Student: The target is a putative nucleotidyltransferase from Bacillaceae, with this sequence: MSEDTVIQQIISLLESCQGVNEAYLFGSRSNGTAGEHSDYDIAIKTNGISDKEFNLLAVQVQEDINTLHKIDFIHLNTLNNPVLLGNIINKGTLLYKKFA

The binder is a nanobody, starting from: EVQLVESGGGLVQPGGSLRLSCAASGFTFFNYLMSWVRQAPGKGLEWIGEILPYGETNYNPSLKSLVTISRDNSKNTLYLQMNSLRAEDTATYYCTAEQYIGIPGYPTPSYWGQGTTVTVSS

A model of the two together, with the target as the first chain:
């Protein structure tokens, strides 16, 4: 099991959020190029959540995580960059998947 | 070349315990959703459960009390712990790996091991 405590806090908080279906870590922490000070880049796929609702959720999750690192959240559902979307899904690391 | 090699199968008495291993090579193990599937003689495939890269597990509800899935990413190895084994747990157990894509209709390549046989018998 991974011991990154920021990642584990993110997973735990997202599990409790209604409408969050999947979460992916991408960027330098996913591809192994991160330094100790690198940001966490998180892409989130939702169901039934608007961009406004997503932004409120992201602020609340960021406030609840105890870290000095910046965490950047992207709402995957409304991402208008097909290359980035493909990279996140195909080359990112799955953190959370809602189990039906 | 991708390989998944299961081991640890064999004969075990009812009520016993067994730990299966799946050694993986030829891909970046950490990035894969790993699963266990079994097939009892004369039956179809039965999904046991899965484990995500950061360790979250999901189980077939019928088997949840009997099994524990874990992974050791430093050893590229997936594990299945089985307890309180019964005759109906006699099956060939398969390891699978999938680079998960959560968008419906988007193809996801998957790999299968050759299986290891568990026989639960007095």
């Amino acid at each position: 099991m991974s011991e990154d405590t920021v990642i584990q806090q993110i997973i735990s908080l997202l599990e409790s959020c209604q409408g969050v279906n999947e979460a992916y870590l991408f960027g330098s922490r996913s591809n192994g190029t991160a330094g100790e000070h690198s940001d966490y880049d998180i892409a989130i796929k939702t169901n039934g959540i608007s961009d406004k609702e997503f932004n409120l959720l992201a602020v609340q999750v960021q406030e609840d995580i105890n870290t000095l690192h910046k965490i950047d959240f992207i709402h995957l559902n409304t991402l208008n960059n097909p290359v980035l979307l493909g990279n996140i899904i195909n080359k990112g690391t799955l953190l959370y998947k809602k189990f039906a | 070349e991708v390989q998944l090699v299961e081991s640890g199968g064999g004969l075990v008495q009812p009520g016993g315990s067994l730990r299966l291993s799946c050694a993986a090579s030829g891909f970046t193990f950490f990035n894969y959703l790993m699963s266990w599937v079994r097939q009892a003689p004369g039956k179809g495939l039965e999904w046991i459960g899965e484990i995500l890269p950061y360790g979250e597990t999901n189980y077939n509800p019928s088997l949840k009390s009997l099994v524990t899935i874990s992974r050791d990413n430093s050893k590229n190895t997936l594990y299945l712990q089985m307890n309180s084994l019964r005759a109906e747990d006699t099956a060939t157990y398969y390891c699978t790996a999938e680079q998960y894509i959560g968008i419906p209709g988007y193809p996801t390549p998957s790999y299968w091991g050759q299986g290891t046989t568990v026989t639960v018998s007095s």

Where does it sit?

Tutor: On target strands bearing E22, Y24, K45 and T93 to K97, and on helices bearing I7, I11, E15, L85 and I89. Numbering is sequential along each chain, not by an antibody scheme. All structures and outcomes here are computed predictions, not measurements. Each variant is made from, and compared with, the best design so far, the parent sequence.

Student: Y100Q would impair recognition of the target. True?

Tutor: True, predicted recognition is greatly impaired. The binder's Y100, in CDR3, hydrogen-bonds to target E22 and lies against E22, L94 and K97. Glutamine yields no reliable pose, perhaps because it cannot replace the ring's broad surface.

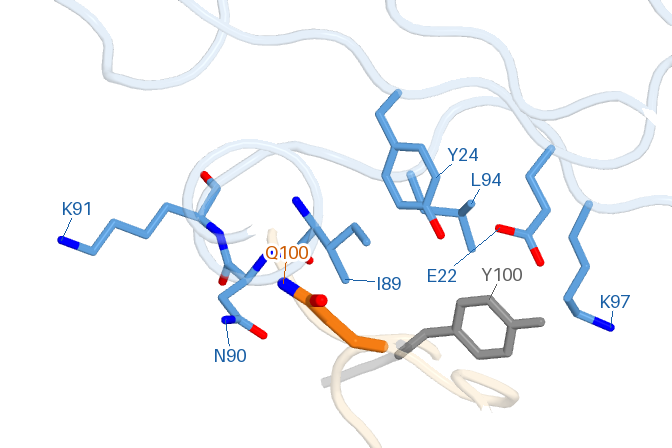
Y100Q laid onto the parent's pose, with the old side chain gray, the new one orange and target residues, including E22, L94 and K97, blue. Here and below, any dashes link polar atoms that lie close in one sampled model; the description keeps to bonds found in a majority of the models.

Student: Do F30R and N58Y together weaken binding?

Tutor: Yes, they are predicted to. In the parent, F30 of CDR1 touches target T93, and N58 of CDR2 touches target F99. The variant cannot be placed with confidence, and either edit could be responsible.

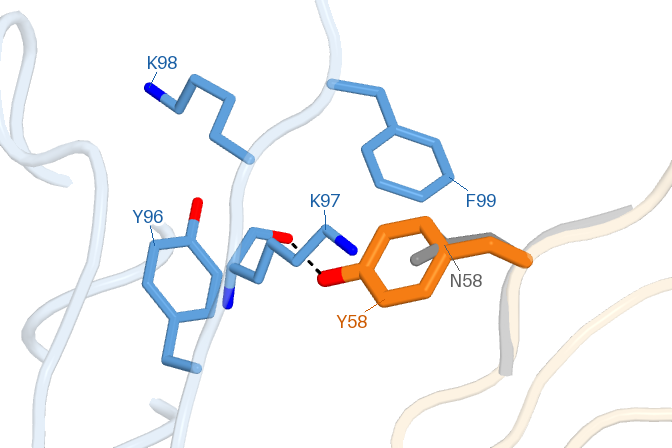
N58Y near target Y96, K97 and F99.

Student: Is binding impaired by N31L?

Tutor: Yes, severely, in the prediction. The binder's N31, in CDR1, hydrogen-bonds to target T93. Leucine is similar in size, but its side chain cannot make that bond, which may be why no dependable pose emerges.

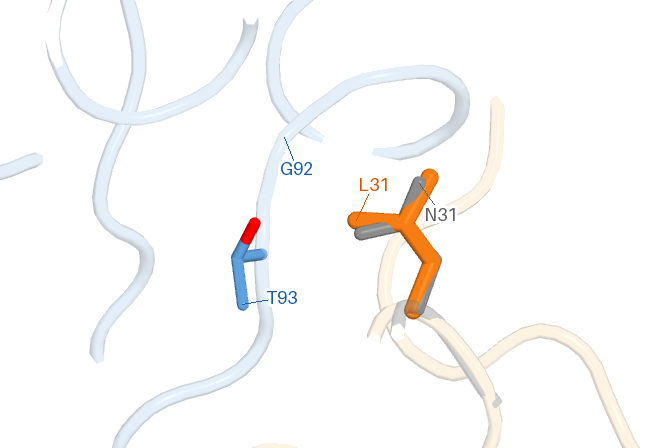
N31L laid onto the parent's pose, beside target G92 and T93.

Student: Is the version with E56R and Y100R a better binder than the parent sequence?

Tutor: No, they are predicted to be on par, so neither edit is kept. In CDR2, E56 sits near the target's similarly negative E15, whereas R56 forms a salt bridge with it and touches target I11. But R100 trades tyrosine's contacts for one with target I89, and the binder's G102 loses its backbone bond to target K45. A gain and a loss may be cancelling.

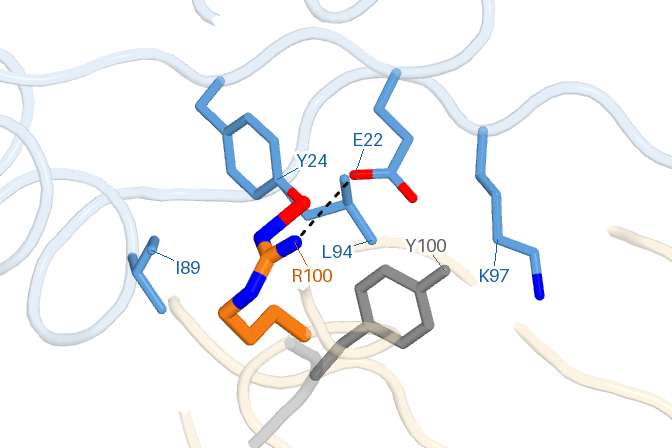
Y100R among target E22, I89, L94 and K97.

Student: Y54R with E56K would impair recognition. True?

Tutor: True, modelled recognition falls sharply. Y54, in CDR2, nestles against target S2, I7, I11 and L95, with a backbone hydrogen bond to Q8. The variant has no trustworthy pose. Lysine should suit target E15, so I suspect the arginine in that largely hydrophobic patch, though the edits are not separated.

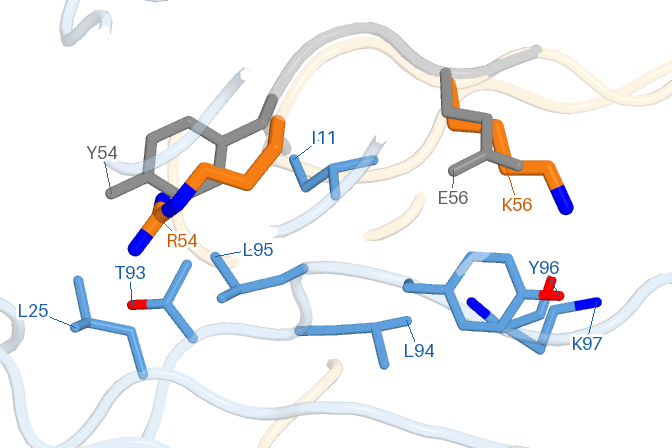
Y54R and E56K laid onto the parent's pose, near target I11 and L95.

Student: Do Q99R and Y100R weaken binding?

Tutor: Yes, predicted binding is far weaker. The parent's Q99, in CDR3, hydrogen-bonds to the backbone of target N90, while Y100 covers target E22, L94 and K97. With adjacent arginines the placement is uncertain; losing the ring and crowding positive charges could both contribute.

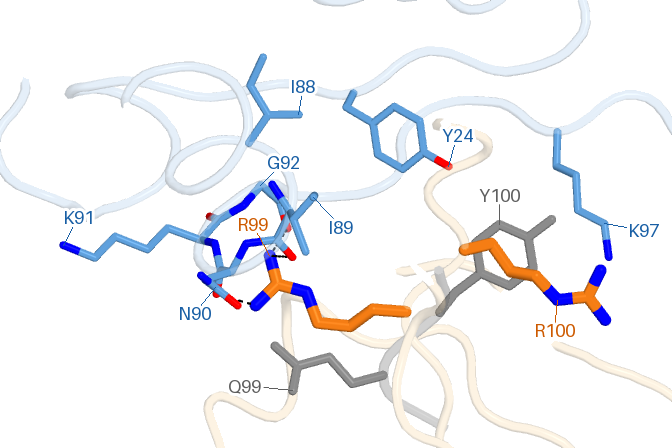
Q99R and Y100R near target Y24, N90 and K97.

Student: Is binding impaired by Q99K with I103Y?

Tutor: Not at all; it is predicted to be enhanced, and both edits enter the parent sequence. K99 keeps the bond to the backbone of target N90, and CDR3 position 103 shifts its contact from target I89 to L85. These small changes do not reveal which edit helps.

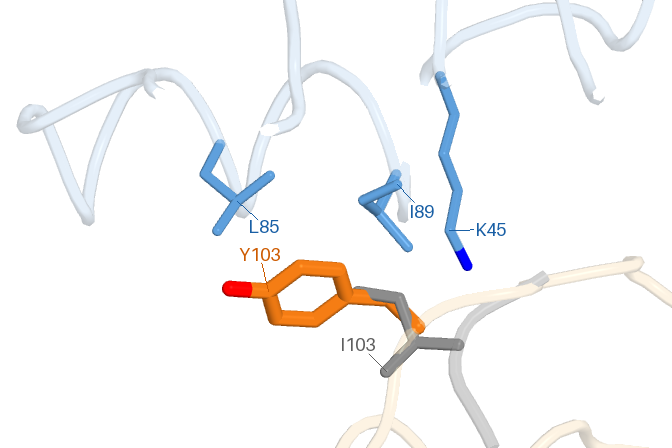
I103Y beside target K45, L85 and I89.

Student: Do Y54L and Y100F make a better binder than this new parent?

Tutor: No, a far poorer one is predicted, with no settled pose. Leucine offers less surface to the patch around target I7 and I11, and phenylalanine lacks the hydroxyl for bonding to target E22. Either loss might matter.

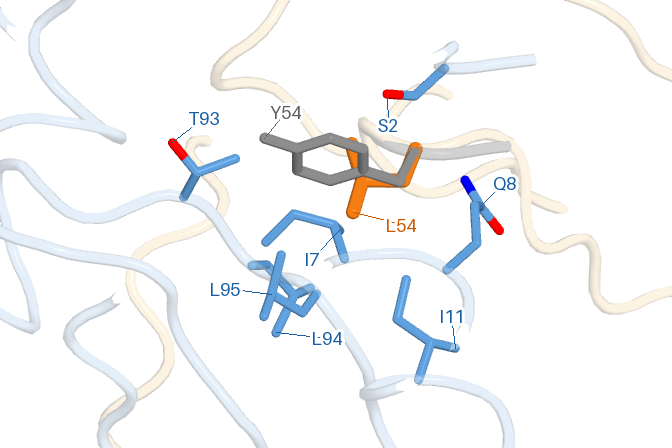
Y54L laid onto the parent's pose, among target I7, I11 and L95.

Student: G102L would impair recognition. True?

Tutor: True, computed recognition is much worse. G102, in CDR3, bonds through its backbone to target K45, and leucine leaves the pose unresolved. Glycine fits tight spaces and unusual backbone angles, and this loop may need either property.

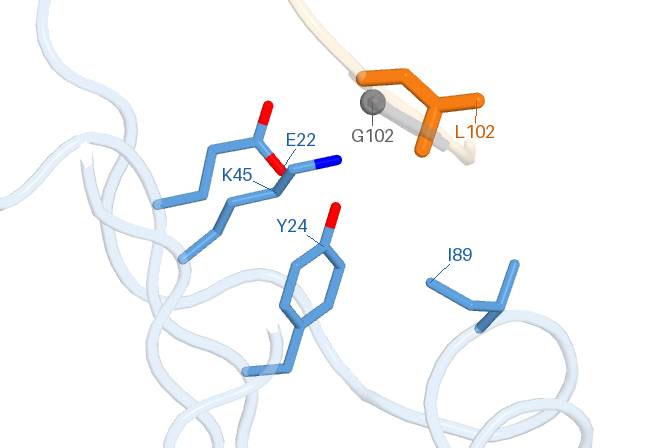
G102L near target E22, Y24 and K45.

Student: Does Y106R weaken binding?

Tutor: Yes, by a wide predicted margin. Y106, in CDR3, rests on target I89, while the arginine variant has no reliable placement. A flexible, charged side chain is probably a poor cover for that nonpolar surface.

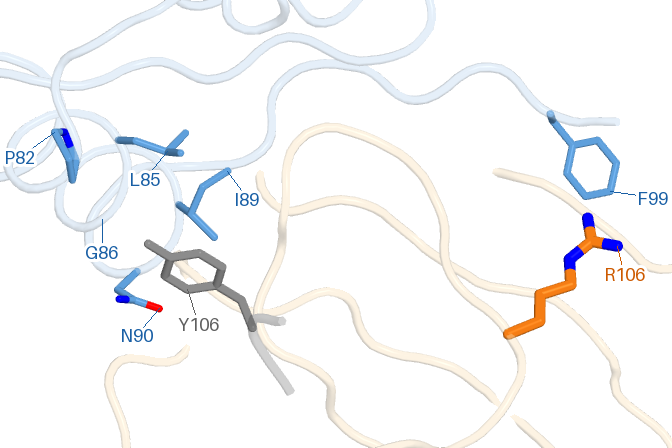
Y106R laid onto the parent's pose, near target L85 and I89.

Student: Is binding impaired by Y100K?

Tutor: Yes, it is expected to be badly impaired. Lysine could in principle pair with target E22, but no convincing pose results. It gives up the ring lying on target L94 and K97, and might repel the latter.

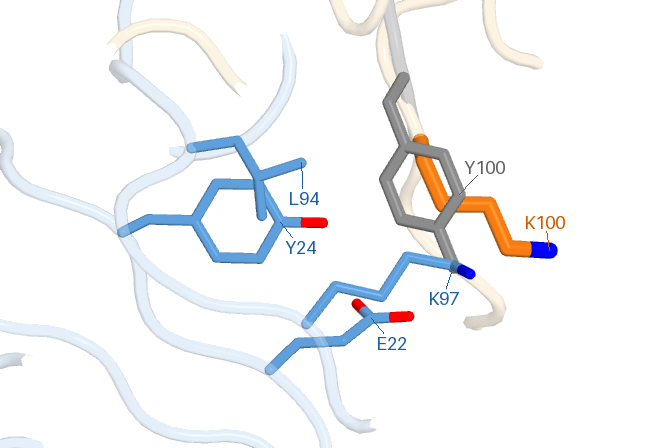
Y100K among target E22, Y24, L94 and K97.

Student: Is the variant with L52Y and Y100F a better binder than the parent?

Tutor: No, it is modelled as far poorer. L52, in CDR2, fits against target L94 and Y96, where tyrosine may be too bulky, and F100 cannot make tyrosine's bond to target E22. Without a firm pose or separate edits, the cause stays open.

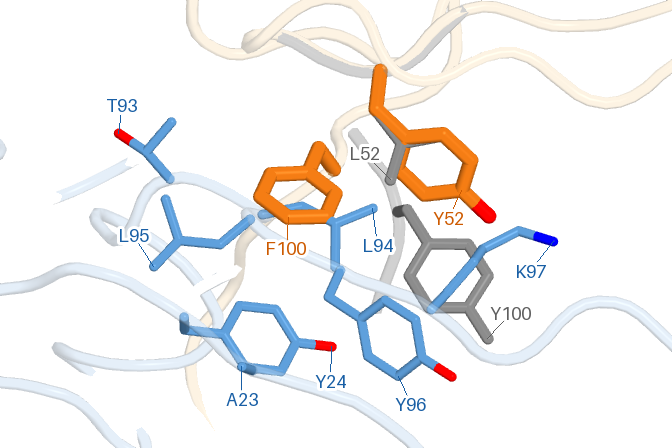
L52Y and Y100F laid onto the parent's pose, by target L94, Y96 and K97.

Student: Y100R with Y103I would impair recognition. True?

Tutor: True, and the predicted loss is large. The edits remove one ring from target E22, L94 and K97 and another from target L85, leaving the pose in doubt. R100 was tolerated earlier alongside R56, which this variant lacks.

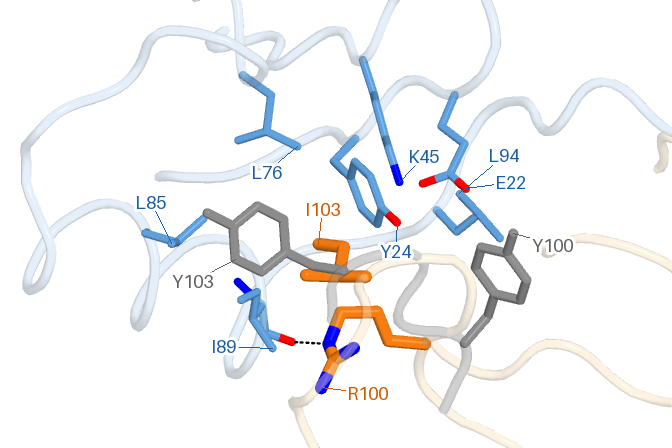
Y100R and Y103I near target E22, K45, L85 and L94.

Student: Does Y54F weaken binding?

Tutor: Yes, predicted binding drops steeply, with no dependable pose. Only the hydroxyl goes, yet Y54's bond to target Q8 is a backbone one, and phenylalanine should still suit target I7, I11 and L95. The contacts do not explain this result.

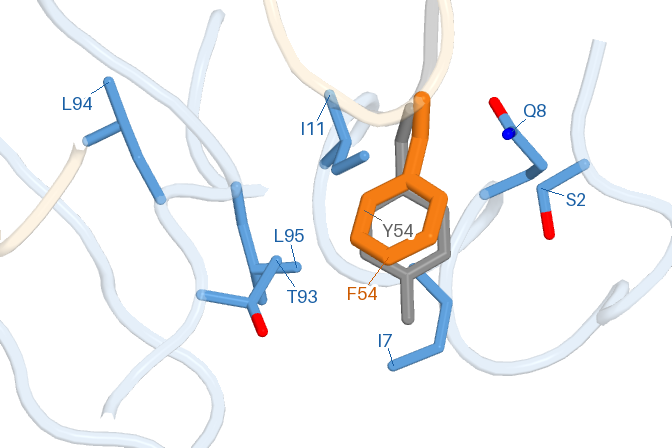
Y54F laid onto the parent's pose, among target S2, I7, Q8 and I11.

Student: Is binding impaired by Y100E?

Tutor: Yes, heavily, by the computation. No clear pose is found. Glutamate removes the ring and would bring negative charge toward target E22, plausibly turning a hydrogen bond into repulsion.

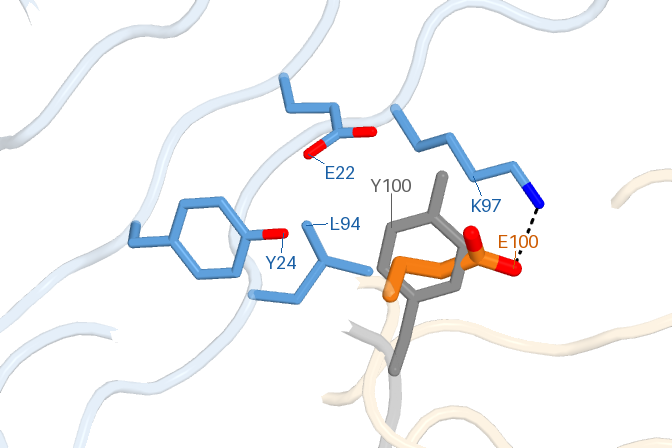
Y100E beside target E22, L94 and K97.

Student: Does E56R alone make a better binder than the parent sequence?

Tutor: Yes, it is the better predicted binder, and the edit is carried forward. Arginine keeps the contact with target I11, adds a hydrogen bond to S12 and replaces like-charge proximity to E15 with a salt bridge. This supports the idea that it offset Y100R earlier.

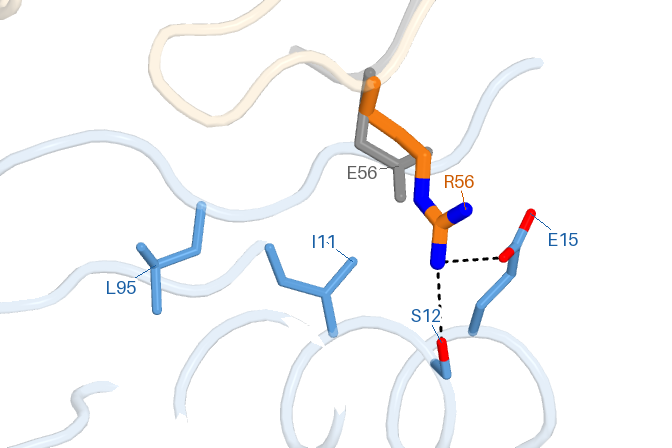
E56R beside target I11, S12 and E15.

Student: I101F with Y103I would impair recognition. True?

Tutor: Not true; predicted recognition improves, and both edits are kept. In CDR3, I101 touches only target I89, whereas F101 spans Y24, L85 and I89, a hydrophobic cluster suited to a ring. Binder position 103 moves from target L85 and I89 to K45. Elsewhere, R56 gains a bond to target Q8, K99 bonds to the backbone of target I89, and Y106 reaches target L85. The gain belongs to the pair.

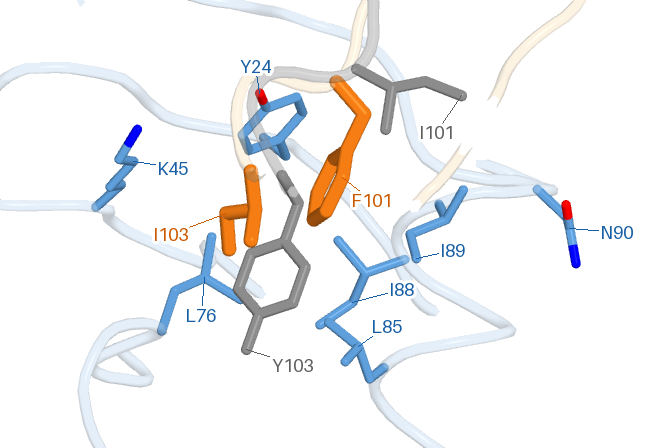
I101F and Y103I among target Y24, K45, L85 and I89.

Student: Does F101L weaken binding?

Tutor: Yes, greatly, in the model. Leucine still touches target Y24 and I89 but misses L85. The binder's G102 also loses its backbone bond to target Y24, and I103 slips from target K45 to I89. The ring seems both to fill the cluster and to position the loop.

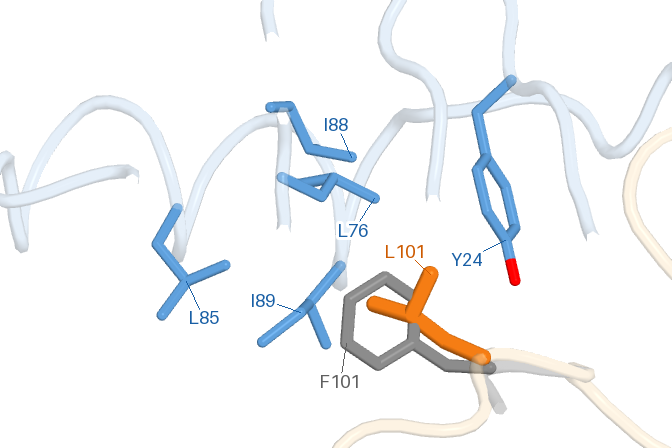
F101L beside target Y24, L85 and I89.

Student: Is binding impaired by L33D with F101L?

Tutor: Yes, the predicted impairment is large. L33, in CDR1, only grazes target K97, while D33 forms a salt bridge with it. L101 again misses target L85, although it and Y100 gain backbone bonds to target Y24. Among other shifts, R56 loses its bond to target S12, and G102 its bond to target E22. The new bridge apparently cannot make up for the missing ring.

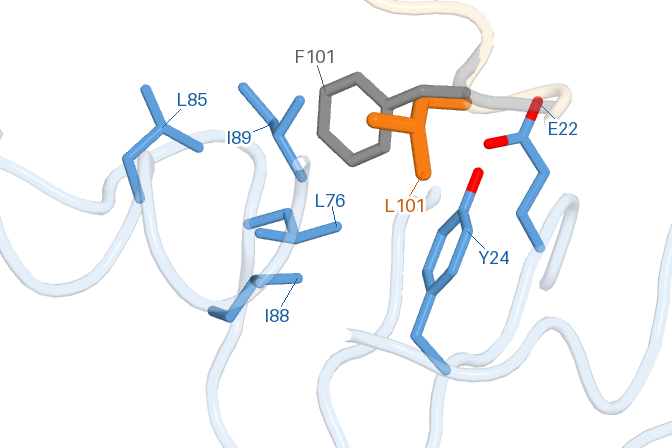
F101L near target E22, Y24, L85 and I89.

Student: Which design is best overall?

Tutor: The one carrying E56R, Q99K and I101F, with position 103 back at isoleucine. It is predicted to bind far better than the start, with a confidently modelled interface. Its sequence is: EVQLVESGGGLVQPGGSLRLSCAASGFTFFNYLMSWVRQAPGKGLEWIGEILPYGRTNYNPSLKSLVTISRDNSKNTLYLQMNSLRAEDTATYYCTAEKYFGIPGYPTPSYWGQGTTVTVSS

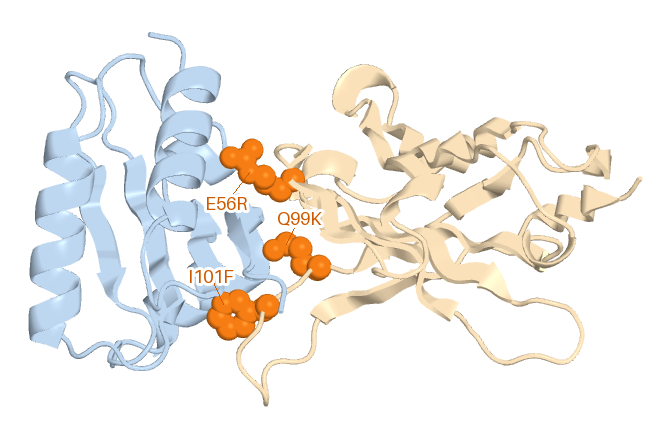
The final complex, with the target pale blue, the binder pale orange and the side chains from E56R, Q99K and I101F as orange spheres.

Student: What does this target want from a binder?

Tutor: The predictions favor aromatic rings on its hydrophobic patches: Y54 against target I7, I11 and L95, Y100 across target E22, L94 and K97, F101 on target Y24, L85 and I89, and Y106 alongside it. They also favor complementary charges, with R56 facing target E15; the unedited E50 likewise pairs with target K97. Keep N31 for its bond to target T93 and G102 for its backbone bonds. Lysine suits binder position 99, though its own contribution is not isolated.

They argue against leucine at binder positions 31, 101 and 102, arginine at 106, an acid at 56, and replacing the tyrosines at 54 or 100.